# Fitting a helical minibinder to ActI

A patch rich in leucine, isoleucine and valine poses an awkward chemical problem: its side chains offer no hydrogen bonds to steer a partner, so recognition depends largely on shape. This site on ActI, a putative transcriptional activator from Gammaproteobacteria, mixes such greasy helical surfaces with proline and tyrosine in loops and a few polar and charged groups. A 68-residue minibinder has to accommodate both kinds of chemistry.

Target sequence: MKRLPPLPALHTFLITAQCCNFTRAGEQLHITQGAVSRQIAGLEEHLGYALFHRQARGLSLTEQGQALYPRIEQVFDLIGEGSSTPASAARRCKSKPRPACCAGCCPN

Starting binder: MGLFEKVKEVLEELLKDIVEKTDNPDIIKEAKDVLEQLEEYASQDLSDEDKISIAVTEFVEIAVKASS

Predicted structure:
């Protein structure tokens, strides 16, 4: 089976999709932008699909990335279930999933 | 119940939902294969985090295919 544990890469994907920026995601994850990029690339290679379009103008989700995002959010919400925080209300409290790329489509 | 067992139950429910909603027999077969693999992951000598990571990745592949 695959050698890389994809769970950290999936978390990195979630944060990166929210930021639409490798540098900002790295700041949140306390790792370098290069490490974020490598984790995303490894995840994409593992899956066999691209999750982001890497364009000169910015970062945006592919169709596969957009389909993946809400599923990964659900998984990480479950993993944090041991905390009795109202995180579920904060993380999915709206039915407006951005296209998960904020670089010009939905900056807020 | 352990963390992986909780995640496994959620993933099983999601996979069954996909099976019910999709008409593609290839996706249905893949979803059932992953359901069987989830049982095998429970017996593997891996951390719960690693088991969850593998299982979520397999689920994601199916979910992406089903949404296209």
């Amino acid at each position: 089976m695959k050698r890389l544990p994809p769970l950290p890469a999936l978390h990195t994907f979630l944060i990166t999709a929210q930021c639409c920026n490798f540098t900002r995601a790295g700041e949140q994850l306390h790792i370098t932008q290069g490490a974020v990029s490598r984790q995303i690339a490894g995840l994409e290679e593992h899956l066999g699909y691209a999750l982001f379009h890497r364009q000169a103008r910015g970062l945006s989700l592919t169709e596969q990335g957009q389909a993946l995002y809400p599923r990964i959010e659900q998984v990480f919400d479950l993993i944090g279930e041991g905390s009795s925080t109202p995180a579920s209300a904060a993380r999915r409290c709206k039915s407006k999933p951005r296209p998960a790329c904020c670089a010009g489509c939905c900056p807020n | 119940m352990g963390l992986f067992e909780k995640v496994k139950e959620v993933l099983e429910e999601l996979l069954k939902d996909i099976v019910e909603k999709t008409d593609n027999p290839d996706i249905i077969k893949e979803a059932k294969d992953v359901l069987e693999q989830l049982e095998e992951y429970a017996s593997q000598d891996l951390s719960d985090e690693d088991k969850i990571s593998i299982a979520v990745t397999e689920f994601v592949e199916i979910a992406v295919k089903a949404s296209s």

Every structure here is computed, and every verdict on binding comes from a predicted interface, not a measurement. Each mutant is built on the running best and compared with it. The starting design has no reliably modelled position on the target.

## Leu14→Met/Ser53→Asn/Glu61→Lys

Binder position 14 lies in helix 1, and 53 and 61 in helix 3; their original contacts are unknown. This mutant's predicted grip is tighter, and it becomes the running best.

A defined complex appears, with Met14 against the target's Arg71, Asn53 against its Pro6 and Lys61 against its His46. Both helices now reach the target, though no single mutation can take the credit.

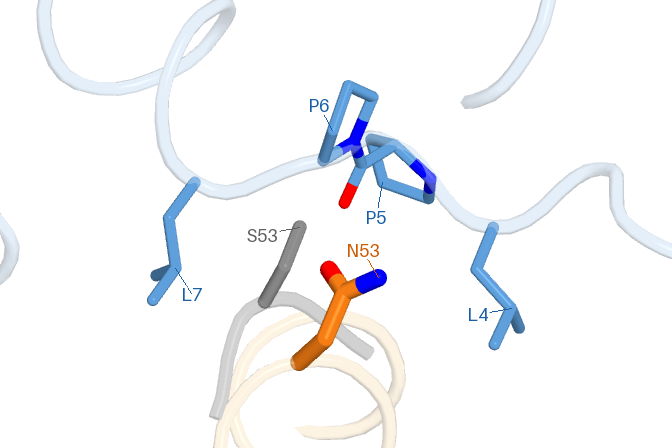
Ser53→Asn beside target Leu4, Pro5, Pro6 and Leu7, with the old side chain gray, the new one orange and target residues blue. Only one of the repeated predictions is pictured each time, with dashes for its possible hydrogen bonds; the text goes by what most predictions agree on, which may be fewer bonds.

## Met14→Ile/Val56→Pro

The binder's Met14 rests on target Arg71, and its Val56, in helix 3, on target Leu7. Predicted binding is severely impaired, and the pair is dropped.

The complex can no longer be placed reliably. Proline lacks the backbone NH that a helix needs, making it the likelier culprit, though branched isoleucine may also replace flexible methionine poorly.

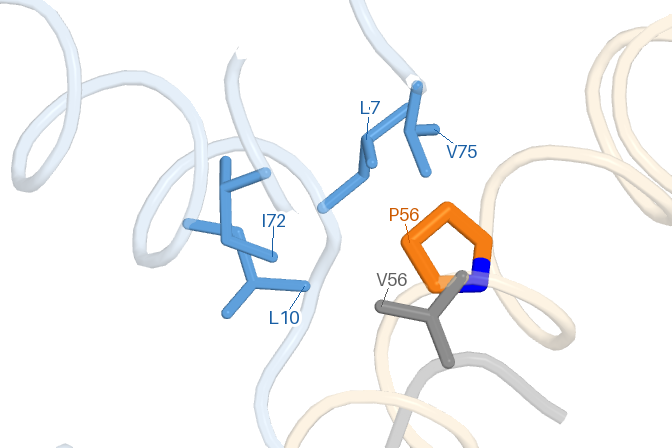
Val56→Pro with target Leu7, Leu10, Ile72 and Val75.

## Glu49→Tyr

Glu49, in the binder's helix 3, has no consistent contact with the target. Following the mutation, the complex shows improved predicted binding, and Tyr49 is kept.

The new ring lies against target Leu7, while binder Leu3 loses contact with target Ile79. An aromatic face probably covers the greasy leucine far better than a carboxylate can.

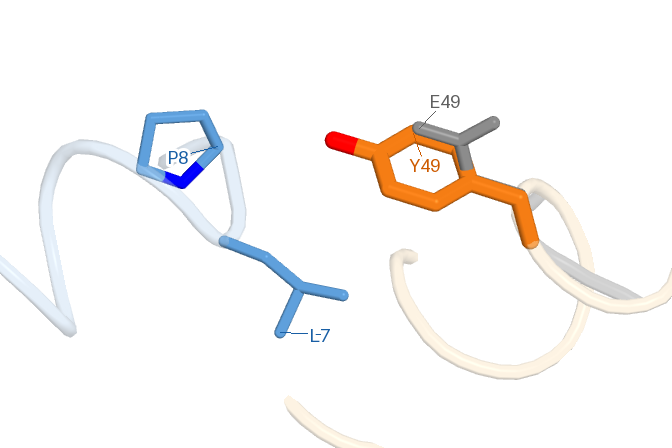
Glu49→Tyr beside target Leu7 and Pro8.

## Lys6→Leu/Tyr49→Leu/Val56→Thr

Binder Lys6, in helix 1, grazes target Leu78, while binder Tyr49 and Val56 both meet target Leu7. The predicted effect is strongly unfavorable, so the running best stands.

No dependable binding position remains. Removing the ring and putting a hydroxyl into valine's place may together spoil the cover over Leu7, but Leu6 could contribute too.

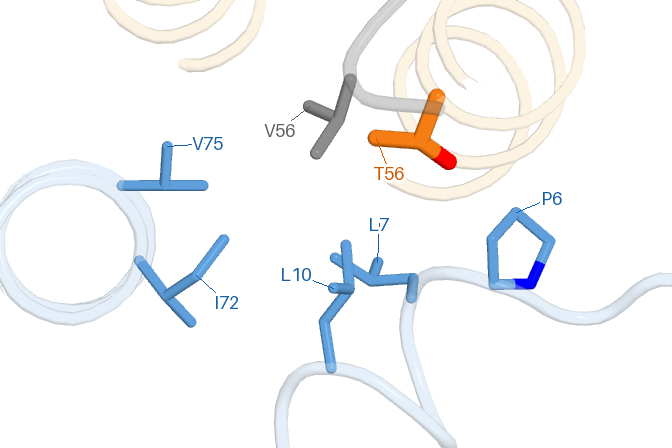
Val56→Thr with target Pro6, Leu7, Leu10, Ile72 and Val75.

## Phe59→Val

Phe59, in the binder's helix 3, leans on target Arg71. With valine there, the binder is expected to bind worse, and phenylalanine stays.

Val59 makes no lasting contact, and neighboring Val60 loses touch with target Leu10. Arginine's long stem and flat, charged tip suit an aromatic partner; valine is probably too short to substitute.

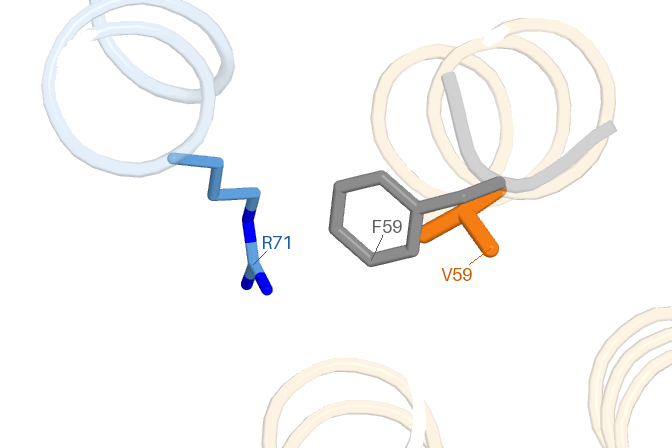
Phe59→Val next to target Arg71.

## Ile18→Val/Phe59→Gln

Binder Ile18, in helix 1, and Phe59 both press against target Arg71. Predicted recognition is far poorer than in the running best, and neither mutation survives.

The modelled arrangement becomes unreliable. Shortening one side chain and making the other polar plausibly strips away the arginine's nonpolar surroundings, although their shares of the damage are unknown.

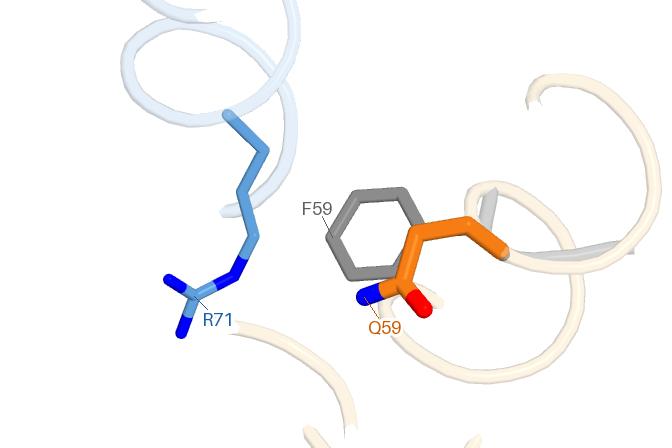
Phe59→Gln next to target Arg71.

## Val10→Leu/Ser67→Ala

Binder Val10, in helix 1, contacts target Gln74 and Leu78. Binder Ser67, late in helix 3, skims target Glu63, Gln64 and Ala67. The modelled grip tightens, and both mutations are carried forward.

Leu10 keeps the old partners and also reaches target Val75, while the binder's new alanine settles against Gln64. Leucine's reach may fill a hydrophobic gap, and both new residues favor helices, so either could help.

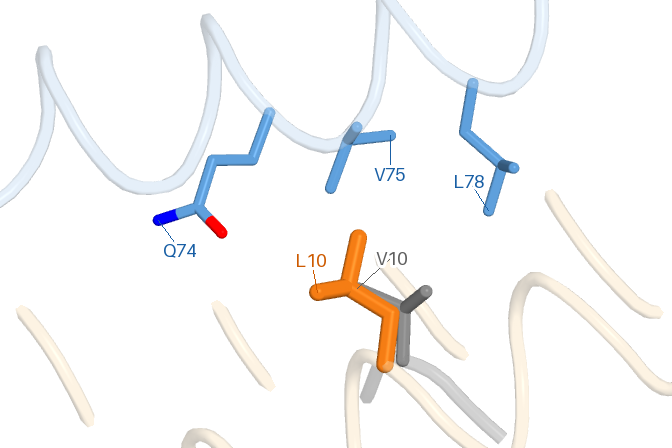
Val10→Leu among target Gln74, Val75 and Leu78.

## Lys65→Tyr/Ala67→Met

In helix 3, binder Lys65 brushes the target's Tyr49 and binder Ala67 sits against target Gln64. Predicted binding is impaired, and the pair is discarded.

Tyr65 still makes only glancing contact. Met67 spreads across target Glu63, Gln64 and Ala67, with a backbone hydrogen bond to Gln64. These richer contacts do not explain the loss.

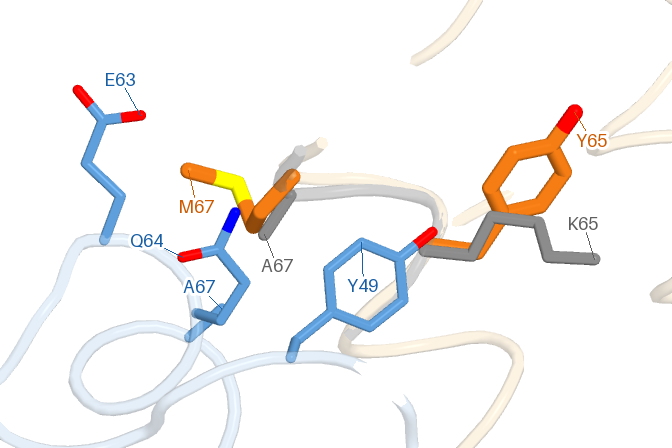
Ala67→Met and Lys65→Tyr with target Tyr49, Glu63, Gln64 and Ala67.

## Val7→Ser/Met14→Ala

Along helix 1, binder Val7 meets target Leu78 and Met14 meets target Arg71. After these mutations, the complex shows greatly impaired predicted binding, leaving the running best in place.

The binder has no trustworthy placement. Both mutations remove nonpolar bulk from the same helical face, which could weaken the interface, the binder's own fold, or both.

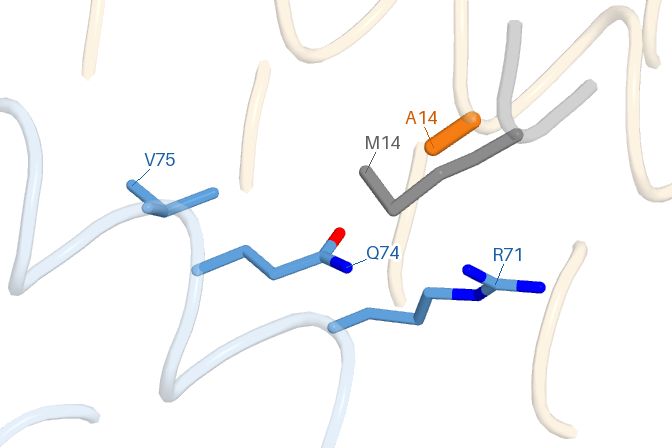
Met14→Ala near target Arg71, Gln74 and Val75.

## Leu3→Ile/Tyr49→Trp/Ser68→Tyr

Binder Leu3 lightly touches target Leu78 and Ile79, and binder Tyr49 covers target Leu7. The terminal Ser68 touches and hydrogen-bonds to the target's own Tyr49. The computed effect is unfavorable, and nothing is kept.

Ile3 remains marginal, and Trp49 reaches Ile79 as well as Leu7. Tyr68 stays against the target tyrosine but loses the hydrogen bond. That loss may outweigh the added surface, or tryptophan may simply fit less comfortably.

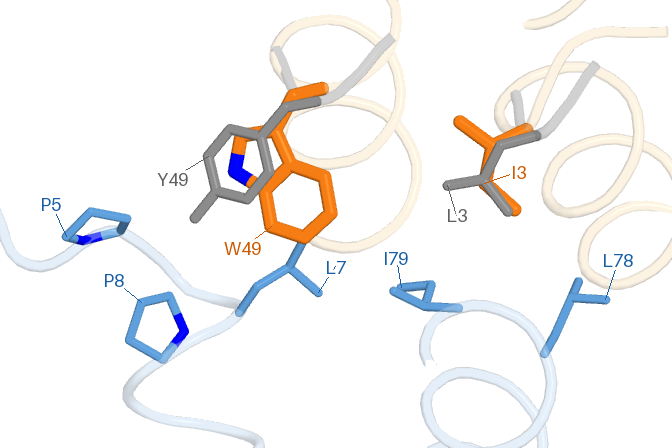
Tyr49→Trp and Leu3→Ile with target Pro5, Leu7, Pro8, Leu78 and Ile79.

## Lys6→Arg/Val60→Ala

Binder Lys6 now lies along target Leu78, and Val60, in helix 3, nestles among target Leu10, Leu47 and Leu68. With both mutations, the binder is predicted to bind about equally well, so the running best is unchanged.

Arg6 keeps Leu78 and adds a salt bridge to target Glu81. Ala60 only grazes Leu47 and Leu68, while binder Val56 picks up target Val75. Gains and losses might cancel, or all might be small.

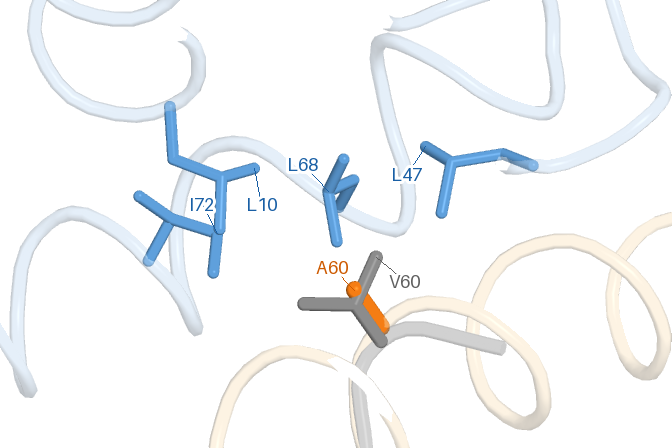
Val60→Ala among target Leu10, Leu47, Leu68 and Ile72.

## Val60→Ala

Here binder Val60, with its contacts to target Leu10, Leu47 and Leu68, is mutated alone. Predicted recognition roughly equals that of the running best, which keeps its valine.

Again alanine only skims Leu47 and Leu68. Valine's extra bulk seems dispensable, perhaps because alanine's helix preference compensates. This also suggests that Arg6 had little loss to offset in the previous mutant.

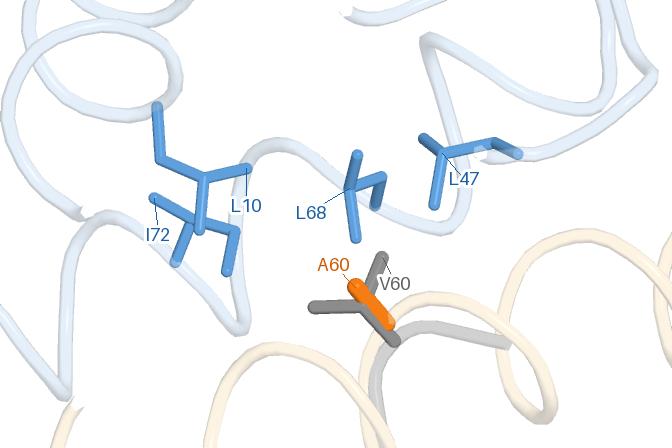
Val60→Ala alone, with target Leu10, Leu47, Leu68 and Ile72.

## Asp17→Glu

Asp17, in the binder's helix 1, forms a salt bridge with target Arg71. The predicted grip is neither appreciably tighter nor looser, and aspartate stays.

Glu17 keeps the charge but only brushes the arginine. The precise ion pair apparently adds little, as is common where water competes for both partners.

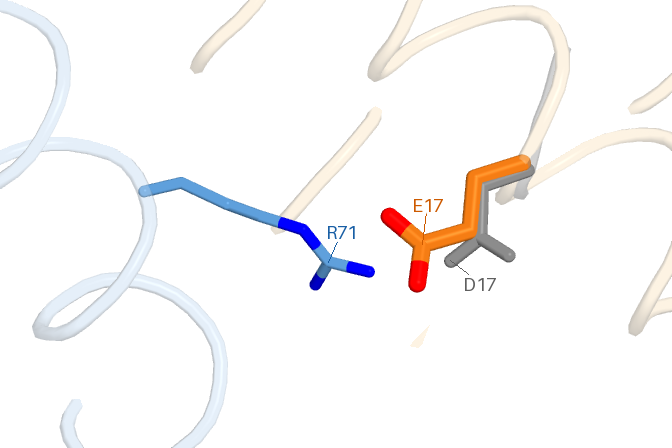
Asp17→Glu next to target Arg71.

## Lys6→Arg/Ile54→Leu

Binder Lys6 rests against target Leu78, whereas Ile54, in helix 3, has no regular target partner. Computed binding is improved, and this becomes the running best.

Arg6 lies on Leu78, this time without the Glu81 salt bridge, and Leu54 stays off the target. The contacts do not explain the gain. Since Arg6 brought no clear benefit alongside Ala60, leucine may be helping through the binder's fold, but it is not tested alone.

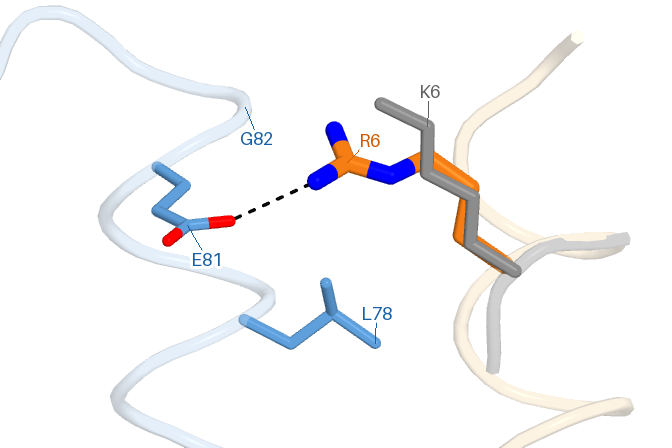
Lys6→Arg near target Leu78, Glu81 and Gly82.

## Asn53→Ile/Val64→Tyr

Binder Asn53 now touches target Leu7 and hydrogen-bonds to its backbone. Binder Val64, in helix 3, fits among target Leu47, Tyr49, Gln64 and Leu68. The resulting complex shows severely impaired predicted binding and is set aside.

Ile53 still touches Leu7 but cannot make that hydrogen bond, and Tyr64 loses both leucines. Binder Ile18, Lys65 and Ala67 also lose their contacts, although Met14 gains target Gln74 and Val60 gains a backbone hydrogen bond to target Tyr49. An oversized ring may be shifting the binder just as a polar anchor disappears.

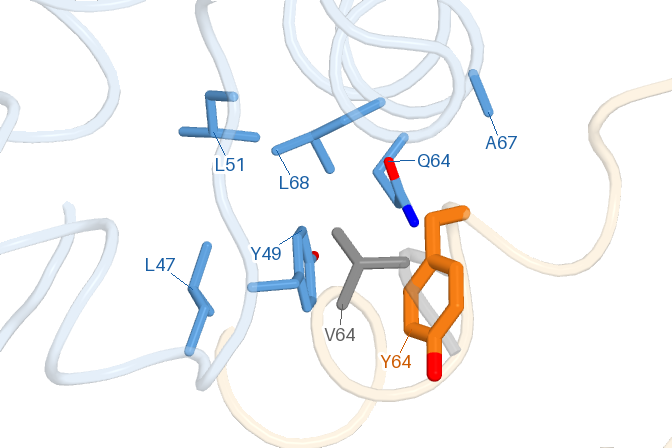
Val64→Tyr with target Leu47, Tyr49, Leu51, Gln64, Ala67 and Leu68.

## Thr57→Ile/Ala67→Val

In helix 3, binder Thr57 sits against target Pro5 and binder Ala67 against target Gln64. The predicted effect is unfavorable, so both stay as they are.

Ile57 trades Pro5 for target Pro6 and His46, while Val67 adds target Glu63. As with methionine, enlarging position 67 accompanies a setback, hinting that this polar edge prefers a small residue. Both mutants carry a second mutation, however.

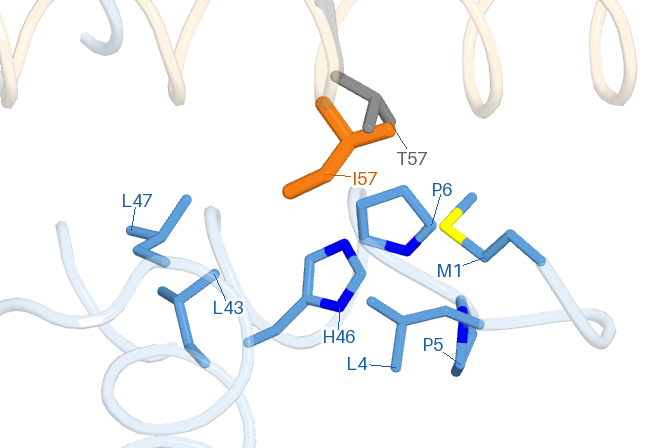
Thr57→Ile with target Pro5, Pro6, His46 and Leu47 among its neighbors.

## Ala63→Met

Ala63, in the binder's helix 3, only just reaches target Ala67, Leu68 and Arg71. With methionine, the binder is expected to bind worse, and alanine is retained.

Met63 engages those residues more fully and binder Met14 gains target Gln74, but binder Ile18 loses Arg71. The longer side chain probably crowds an arrangement that already fits around the arginine.

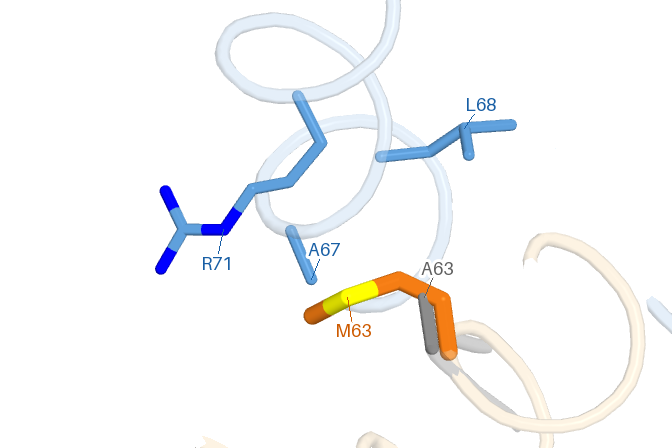
Ala63→Met against target Ala67, Leu68 and Arg71.

## Leu3→Tyr/Leu10→Asn/Leu11→Ile

In helix 1, binder Leu3 skims target Leu78 and Ile79, binder Leu10 contacts Gln74, Val75 and Leu78, and binder Leu11 grazes Val75. Modelled recognition is far poorer than in the running best, and the mutant is dropped.

Asn10 retains only Leu78, Tyr3 just brushes Ile79, and Ile11 loses touch. The binder's Arg6 and Lys65 contacts and its Asp17 salt bridge vanish too. A polar amide on this greasy patch is the likeliest cause, though the other mutations may contribute.

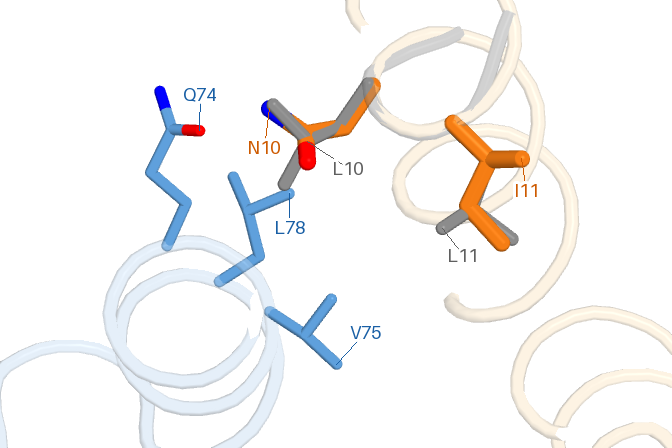
Leu10→Asn and Leu11→Ile facing target Gln74, Val75 and Leu78.

## Glu5→Asp/Asn24→Ser/Ser43→Arg

Binder Glu5 in helix 1, Asn24 in a loop and Ser43 in helix 2 all lack persistent target contacts. The predicted grip is essentially unchanged, and the running best stands.

The replacements also stay clear of the target, and only binder Lys65's contact with target Tyr49 is lost. Polar swaps away from the interface seem to matter little here.

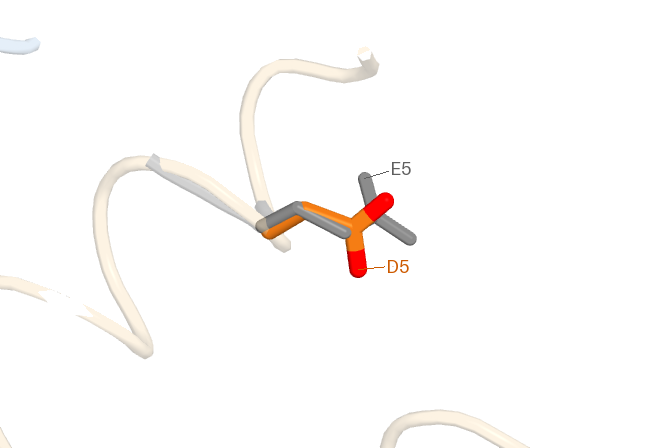
Glu5→Asp, with no target residue close enough to be drawn.

## What ActI wants from a binder

The best design overall carries Lys6→Arg/Val10→Leu/Leu14→Met/Glu49→Tyr/Ser53→Asn/Ile54→Leu/Glu61→Lys/Ser67→Ala. It is predicted to bind far better than the start, with a confidently modelled interface.

Final binder: MGLFERVKELLEEMLKDIVEKTDNPDIIKEAKDVLEQLEEYASQDLSDYDKINLAVTEFVKIAVKAAS

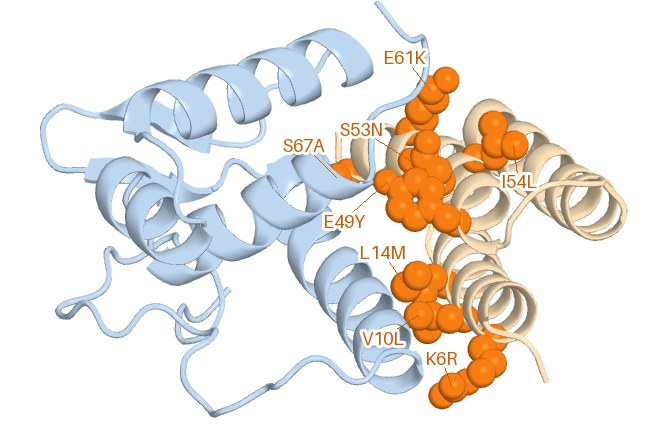
The whole final complex, with the target pale blue, the binder pale orange and side chains that differ from the start as orange spheres.

The predictions favor a binder that presents helices 1 and 3 as a closely fitted, mostly nonpolar surface. On helix 1, that means Val7 and Leu10 against the target patch around Val75 and Leu78, with Arg6 alongside. Target Arg71 is best surrounded by binder Met14, Ile18 and aromatic Phe59, while the exact salt bridge from Asp17 appears optional.

On helix 3, the predictions favor binder Tyr49 and Val56 over target Leu7, with Asn53 hydrogen-bonding to its backbone and Thr57 beside target Pro5. Compact Val64 suits the space by target Leu47 and Leu68, position 60 accepts valine or alanine, and alanine is preferred at 63 and probably 67.

They disfavor proline within helix 3, smaller or polar replacements at the nonpolar contacts around Leu7, Arg71 and Leu78, and extra bulk at 63, 64 and 67. The firmest lessons concern binder positions 49, 59, 60, 63 and 17, each mutated alone; the rest are inferred from combinations. On this target, added contact is no guarantee of better predicted binding, and each side chain has to suit the space it enters.